# Designing a minibinder against a bacterial ASCH domain protein

A surface that mixes hydrocarbon, exposed backbone and positive charge poses an awkward chemical problem: a binder must displace water from it while compensating the polar groups it covers. The target here, a bacterial ASCH domain-containing protein, presented such a site, with an accessible strand bordered by lysines and arginines.

Target sequence: MLIPRALLDRIGGGEVTLAFRRWVKPTVKTGGTLKTAIGVLDIVRVEETAAESITEADAVSAGAPSLAVLLGELERRTGTLYRIELAYREPDPRIALREDDELSDEEFRGLAKRLHGMDQRAAGGAWTRRVLTGIERHPMQAAGDLAAQLGFEKEWLKTHVRKLKNLGLTVSHHPGYTLSPRGRTVLARLGR

Starting binder, 63 residues: GTLYFDKYDDYYTLTYVMDYRGTYYEFYGQIDEDDVESEENLMELFQELLYELASYLYPIFNQ

Modelled complex:
Amino acid sequence: MLIPRALLDRIGGGEVTLAFRRWVKPTVKTGGTLKTAIGVLDIVRVEETAAESITEADAVSAGAPSLAVLLGELERRTGTLYRIELAYREPDPRIALREDDELSDEEFRGLAKRLHGMDQRAAGGAWTRRVLTGIERHPMQAAGDLAAQLGFEKEWLKTHVRKLKNLGLTVSHHPGYTLSPRGRTVLARLGR
Amino acid sequence: GTLYFDKYDDYYTLTYVMDYRGTYYEFYGQIDEDDVESEENLMELFQELLYELASYLYPIFNQ
């Protein structure tokens, strides 16, 4: 299920509690979750429905300007019509972490100590700053090409970038990687 | 605009961002790994997200 940022904010505020989608293949299921910029959404229920059963109140709860606009959008799609009940849960810690670029001196020292420990445990020597710098210089470069440029094996690089991602410092793409806002701040401060 | 497709341990994300006539737009989608039965099935789920994206973009470009 694809959601615009503006609708996410209204879901987080409790205004929007429904979505209507026409899918050939559903992209969410009852009991599932969505990780979004505002946190985790619960997919409370996904049910097949008919256009005739959608009310003006349902359209308002789905964040549509009107029932007529909602139905017009749904008619342009093919597949089965679904009614999706949504609830905001709370921020996904991984999403909130990577967007947090405000680091106190104490927080930075803790991160620097963790990175130093990773470097000390690495059989091939220190790698964390080299990988972060490589990602900064070659954003979205395929992992195989980035690994070759940095002198690493591809699967080794993927595994170790994941360790940096778990600290909120990188974002994975298809292809390659970027630094998160937190990762840019950490790398900049490491260079001092 | 820029389209990002990201793989995590237990899900994929699709993010689309654009700046259009001074307004910033963001769109978020997800595919759970346990819903992926094959590479073909992953492509089908991705296509569903792209169809949704197109339907959001259509009124923006045609207002």

The binder laid its third strand alongside target Ile3 and Arg5, and its helix over target Leu2 and the stretch from Arg21 to Thr27. All structures and changes in binding were predicted, not measured. Each step made replacements in the parent, the best binder so far, and was compared with it.

## 1. D6Y/Y11D/E26F

Binder Glu26, on the third strand, held target Arg5 through backbone pairing and a salt bridge. Tyr11 rested on target Lys35, while Asp6 had no lasting partner. The variant ranked far worse and could not be placed reliably. Losing the salt bridge may have contributed, but the three replacements could not be separated.

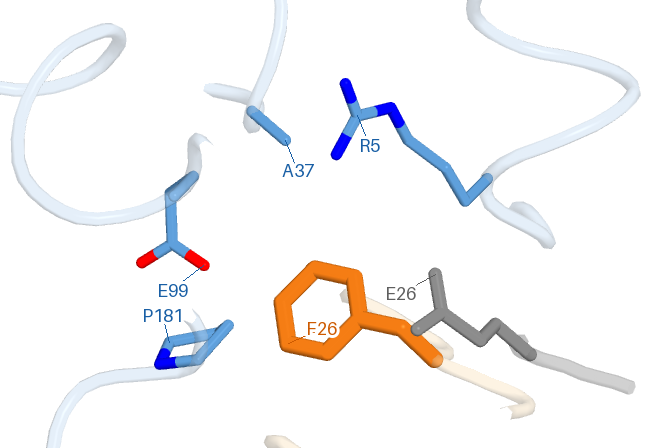
E26F with target Arg5, Ala37, Glu99 and Pro181, showing the old side chain in gray, the new in orange and target residues in blue. Here and below, any dashes link polar atoms that lie close in one sampled model; a bond that most other predictions lack is treated as absent in the text.

## 2. Y56F

In the helix, Tyr56 lay against target Leu2 and Pro4 and hydrogen-bonded to Arg21. Removing its hydroxyl was predicted to be beneficial, giving a new parent. Phe56 packed against all three, and the binder shifted, adding a backbone hydrogen bond between its Gln30 and target Met1. A wholly nonpolar ring probably seated better on this patch.

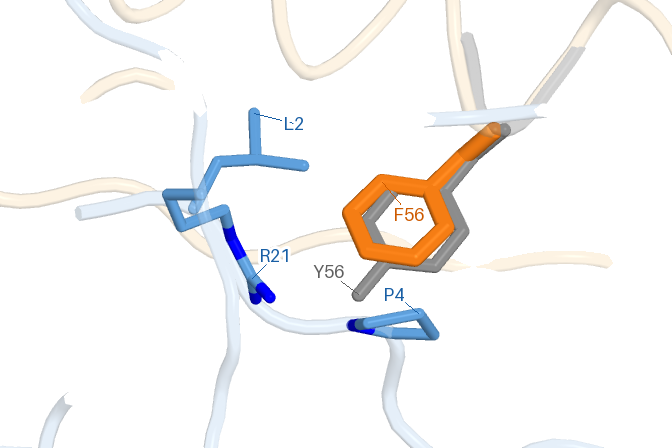
Y56F with target Leu2, Pro4 and Arg21, the old binder overlaid on the new pose.

## 3. F27Y/Q30L/Y58F

On the third strand, Phe27 covered target Leu2 and Pro4, and Gln30 hydrogen-bonded to the backbone of target Met1 and Lys35. Helical Tyr58 touched target Arg76. This combination was expected to be a much weaker binder, with no dependable pose. A hydroxyl on the nonpolar patch, or loss of the polar glutamine side chain, might have been responsible.

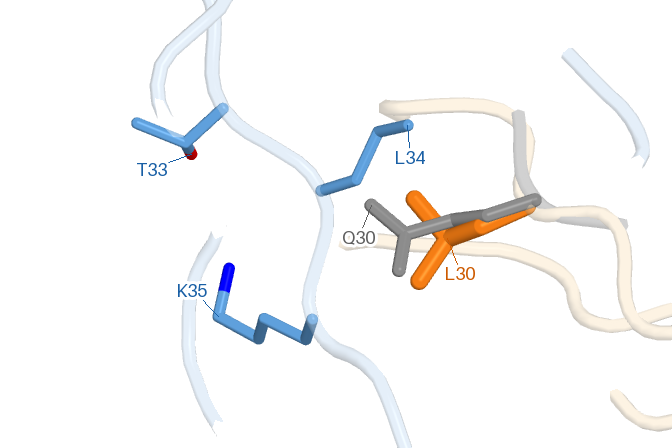
Q30L with target Thr33, Leu34 and Lys35, the variant overlaid on the earlier pose.

## 4. Y8F/F27L

Tyr8, on the first strand, contacted target Asn166, while Phe27 sat on target Leu2 and Pro4. The pair ranked worse. Phe8 only grazed the target. Leu27 kept both partners, but binder Leu49 and Phe56 lost target Leu2, suggesting that the larger ring had supported the surrounding cluster.

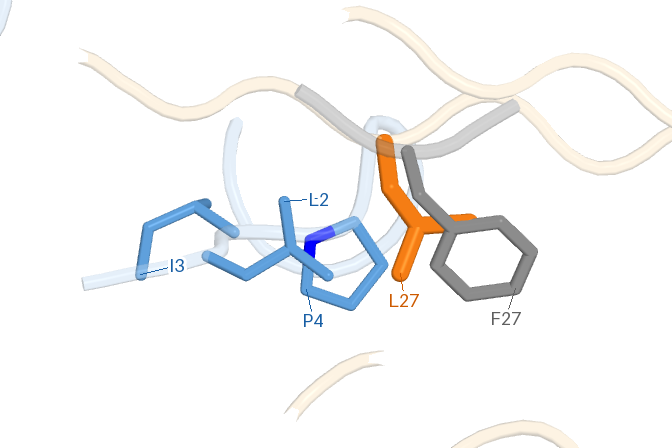
F27L beside target Leu2, Ile3 and Pro4.

## 5. E48D

Glu48 reached from the helix to hydrogen-bond with the backbone of target Val24 and Lys25, also touching Trp23 and Thr27 and forming a salt bridge with Arg77. Shortening it by one methylene was predicted to be strongly deleterious. Asp48 merely brushed target Lys25. The charge was unchanged, so reach was the likely problem.

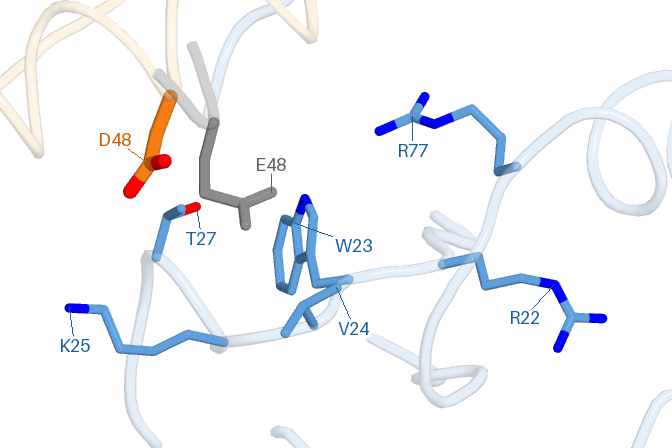
E48D with target Trp23, Val24, Lys25, Thr27 and Arg77.

## 6. G29N

Gly29, within the pairing strand, made only faint contact with target Met1 and Leu2. With asparagine there, the design ranked far worse and had no trustworthy placement. Glycine may have mattered by leaving room for the two chains to approach.

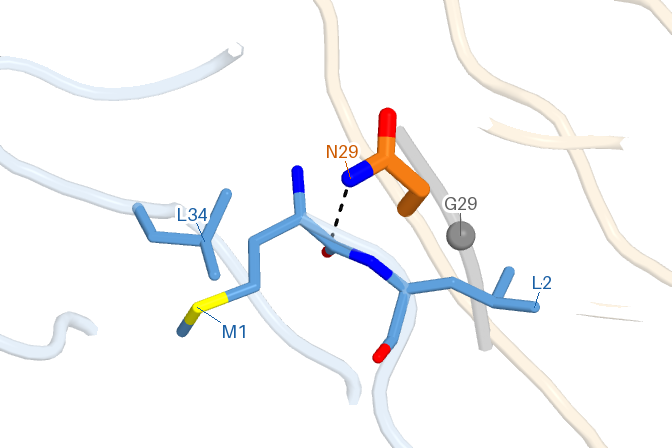
G29N near target Met1, Leu2 and Leu34.

## 7. Y11N/V17T/D34K

On the second strand, Tyr11 leaned on target Lys35 and Val17 had no regular partner. Loop residue Asp34 skimmed target Lys29. The variant was expected to be a stronger binder and became the parent. Asn11 scarcely reached target Lys35, Thr17 and Lys34 made no persistent contacts, and binder Asp35 lost its salt bridge to target Lys29. The contacts did not explain the gain.

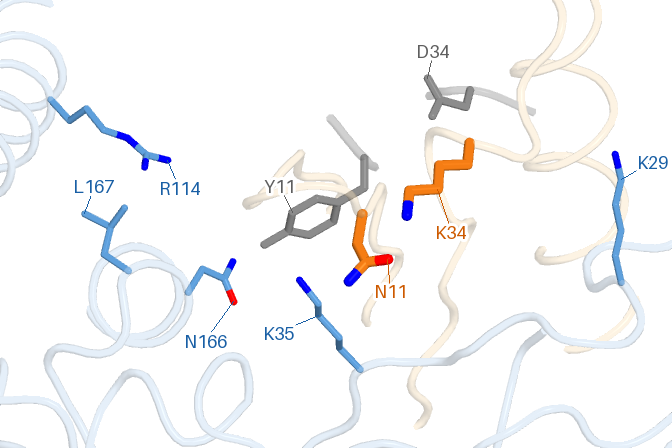
Y11N and D34K with target residues including Lys29 and Lys35.

## 8. E48W

Glu48 still gripped the backbone of target Val24 and Lys25. Tryptophan in its place ranked far worse. The indole touched both residues but made neither hydrogen bond. Together with aspartate, this suggested that the loop required a hydrogen-bond acceptor at glutamate's length, for which bulk was no substitute.

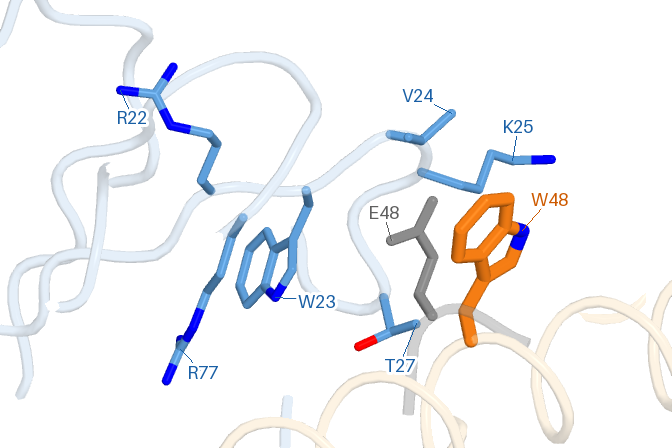
E48W with target Trp23, Val24, Lys25, Thr27 and Arg77.

## 9. D10M/L49F/F56Y

Loop residue Asp10 had no steady partner. In the helix, Leu49 contacted target Met1, Leu2 and Thr27, and Phe56 contacted target Leu2, Pro4 and Arg21. The set was predicted to be highly deleterious. Met10 stayed unengaged, Phe49 lost target Thr27, and Tyr56 regained its hydrogen bond as the backbone bond to target Met1 disappeared. Restoring the hydroxyl probably undid step 2, and the bulkier Phe49 may have added strain.

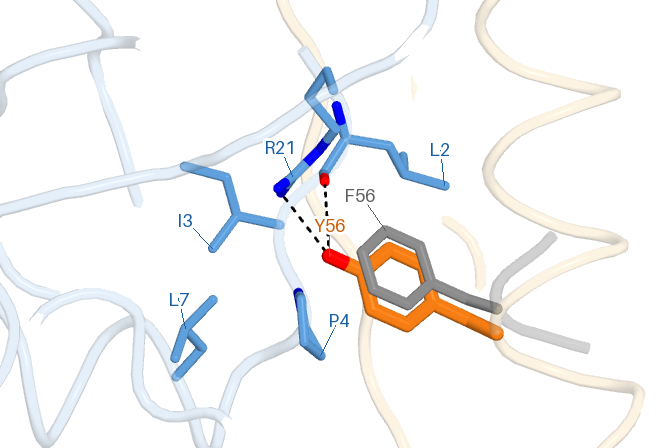
F56Y with target Leu2, Ile3, Pro4, Leu7 and Arg21.

## 10. Y8V/Y58V

These peripheral tyrosines touched target Asn166 and Arg76, respectively. Exchanging both for valine was predicted to be neutral, and the parent was retained. Both valines made only glancing contacts, while binder Asp6 gained a hydrogen bond to target His173. Either the rings contributed little or new contacts offset their loss.

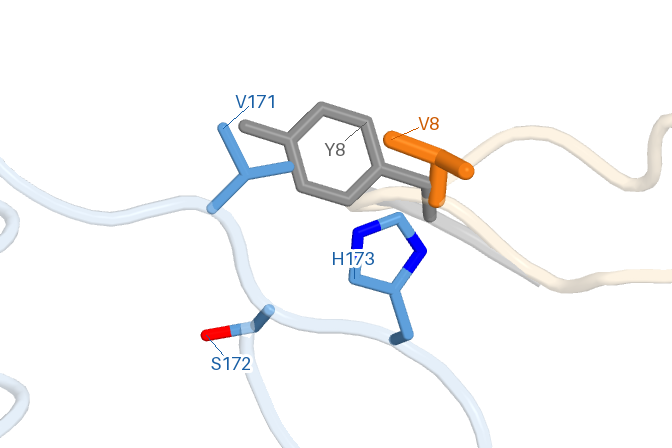
Y8V with target Val171, Ser172 and His173, the old binder overlaid on the new pose.

## 11. E26D/Y28R/E48D

Glu26 formed a salt bridge with target Arg5. Its strand neighbor Tyr28 paired with target Ile3 and covered Arg5, Leu8 and Arg162, while Glu48 held the Val24–Lys25 loop. The result ranked far worse. The binder moved, Asp26 lost the salt bridge, Arg28 put positive charge beside target Arg5, and Asp48 missed the loop backbone. E48D had been very costly alone, so the cost of the other two remained uncertain.

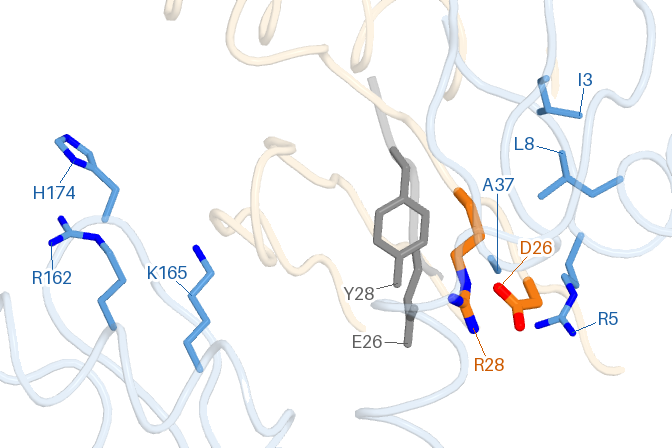
Y28R and E26D with target residues including Ile3, Arg5, Leu8 and Arg162.

## 12. F27L/F56Y

The two phenylalanines shared target Leu2 and Pro4, with Phe56 also reaching Arg21. Replacing both was expected to give a far weaker binder. Leu27 kept its partners, but Tyr56 retained only target Pro4, and the backbone bond to target Met1 vanished. The patch apparently preferred two nonpolar rings.

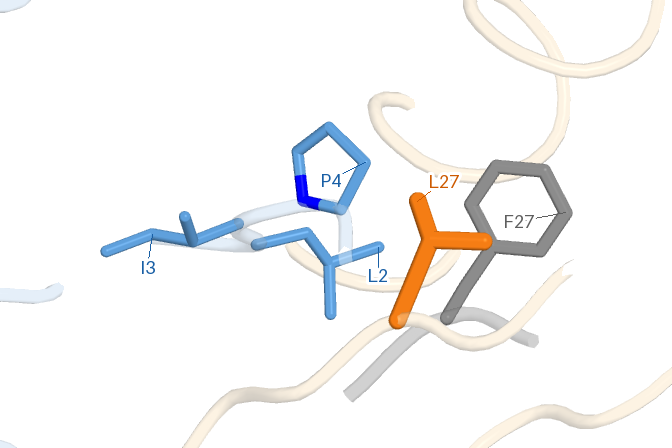
F27L with target Leu2, Ile3 and Pro4.

## 13. Y28L

Tyr28 paired with target Ile3 through its backbone and laid its ring over Arg5, Leu8 and Arg162. Leucine ranked about the same, leaving the parent in place. It preserved the pairing without the ring's contacts, implying that the backbone mattered more here.

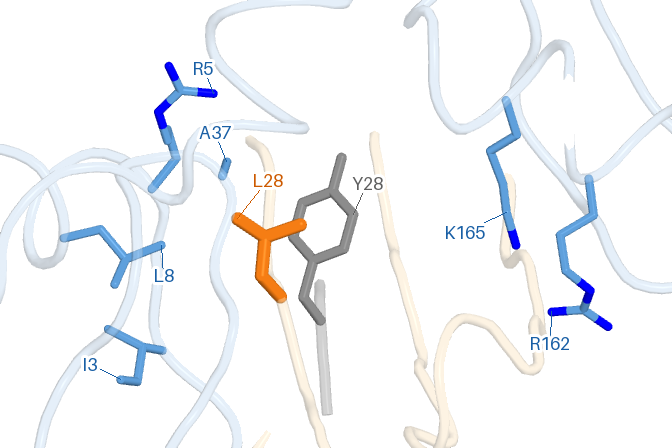
Y28L with target Ile3, Arg5, Leu8, Ala37 and Arg162.

## 14. L49D

Leu49 nestled against target Met1, Leu2 and Thr27. Aspartate was predicted to be severely deleterious. Although it hydrogen-bonded to the backbone of target Met1 and Leu2, it lost Thr27. Stripping water from a carboxylate in these nonpolar surroundings probably cost more than the new bonds returned.

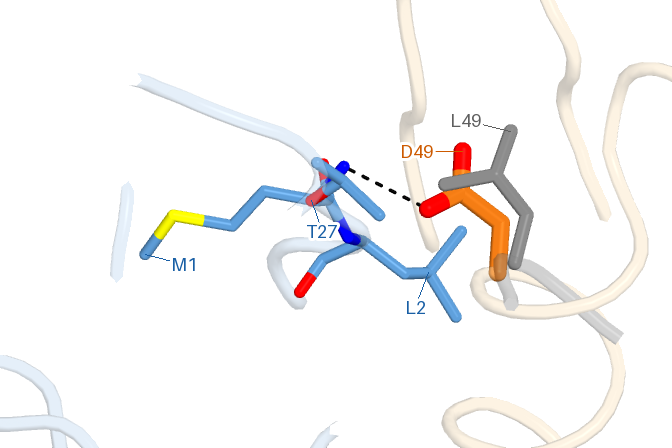
L49D with target Met1, Leu2 and Thr27.

## 15. E44K/Y58E

Near opposite ends of the helix, Glu44 touched target Lys25 and Tyr58 touched target Arg76. The variant ranked worse. Glu58 made a salt bridge with target Arg76, but Lys44 lost contact. Repulsion from target Lys25 may have outweighed an exposed ion pair.

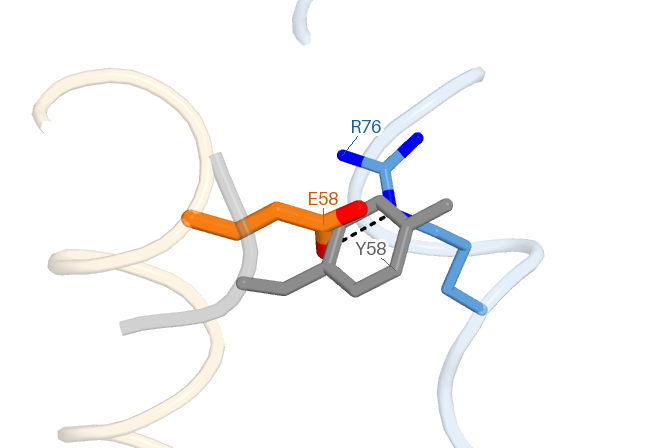
Y58E beside target Arg76.

## 16. Y24M

Tyr24, on the third strand, rested against target His174. Methionine was predicted to be neutral and was not carried forward. It found no stable partner, so the ring's contact was probably dispensable.

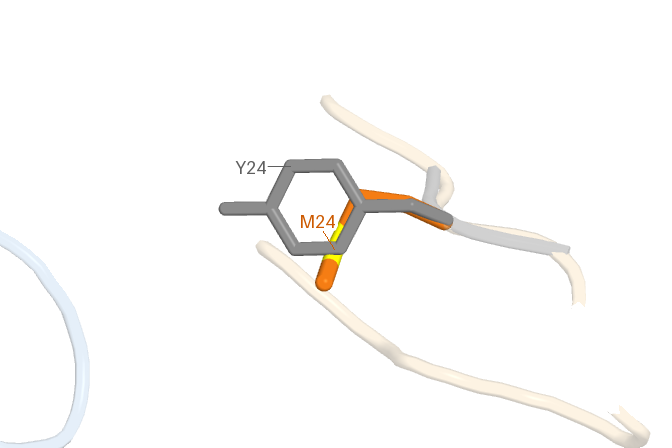
Y24M, the old binder overlaid on the new pose, with no target residue near enough to draw.

## 17. Q30S/Y51K

Gln30 paired with target Met1, packed against Leu34 and Lys35, and hydrogen-bonded to the Lys35 backbone. Helical Tyr51 hardly reached target Arg77. The pair ranked better and was kept. Ser30 preserved both hydrogen bonds, Lys51 remained marginal, and binder Thr2 and Tyr8 gained hydrogen bonds to target Lys158 and Asp92, respectively. The smaller serine may have allowed closer seating, though neither replacement was tested alone.

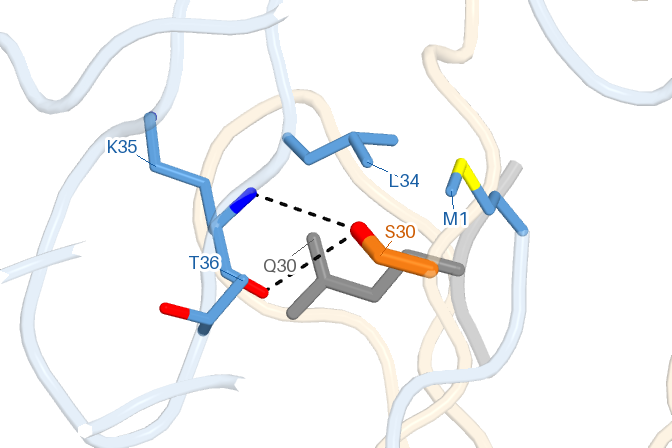
Q30S with target Met1, Leu34, Lys35 and Thr36.

## What the target asked of a binder

The best design carried Y11N/V17T/Q30S/D34K/Y51K/Y56F. It ranked far better than the start, with a confidently predicted interface.

Final binder: GTLYFDKYDDNYTLTYTMDYRGTYYEFYGSIDEKDVESEENLMELFQELLKELASFLYPIFNQ

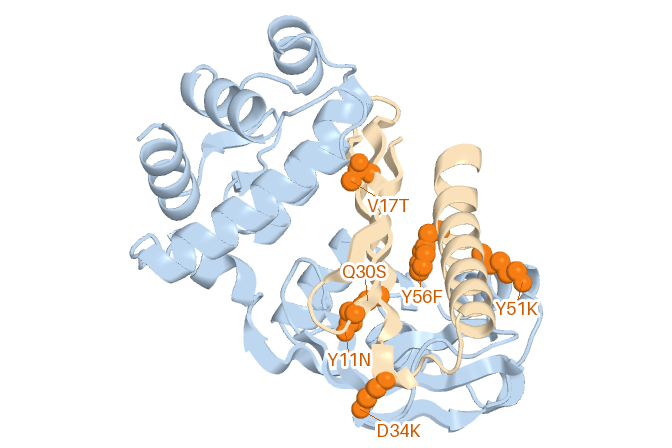
The final complex, with the target pale blue, the binder pale orange and changed side chains as orange spheres.

The predictions favored backbone pairing from binder positions 26, 28 and 30 to target Arg5, Ile3 and Met1, with glycine at 29 and a polar residue such as serine at 30. Around target Leu2 and Pro4, they favored a nonpolar cluster of binder Phe27, Leu49 and Phe56. Glutamate at 48 suited the backbone of the target's Val24–Lys25 loop. Binder Glu26 and Glu52 formed salt bridges with target Arg5 and Arg21, although neither was varied alone. The tyrosines at 8, 24, 28 and 58 appeared replaceable.

The predictions disfavored a side chain such as asparagine at 29, a shorter or bulkier residue at 48, a charge at 49 and a hydroxyl at 56. Less certainly, they argued against positive charge facing target Arg5 or Lys25.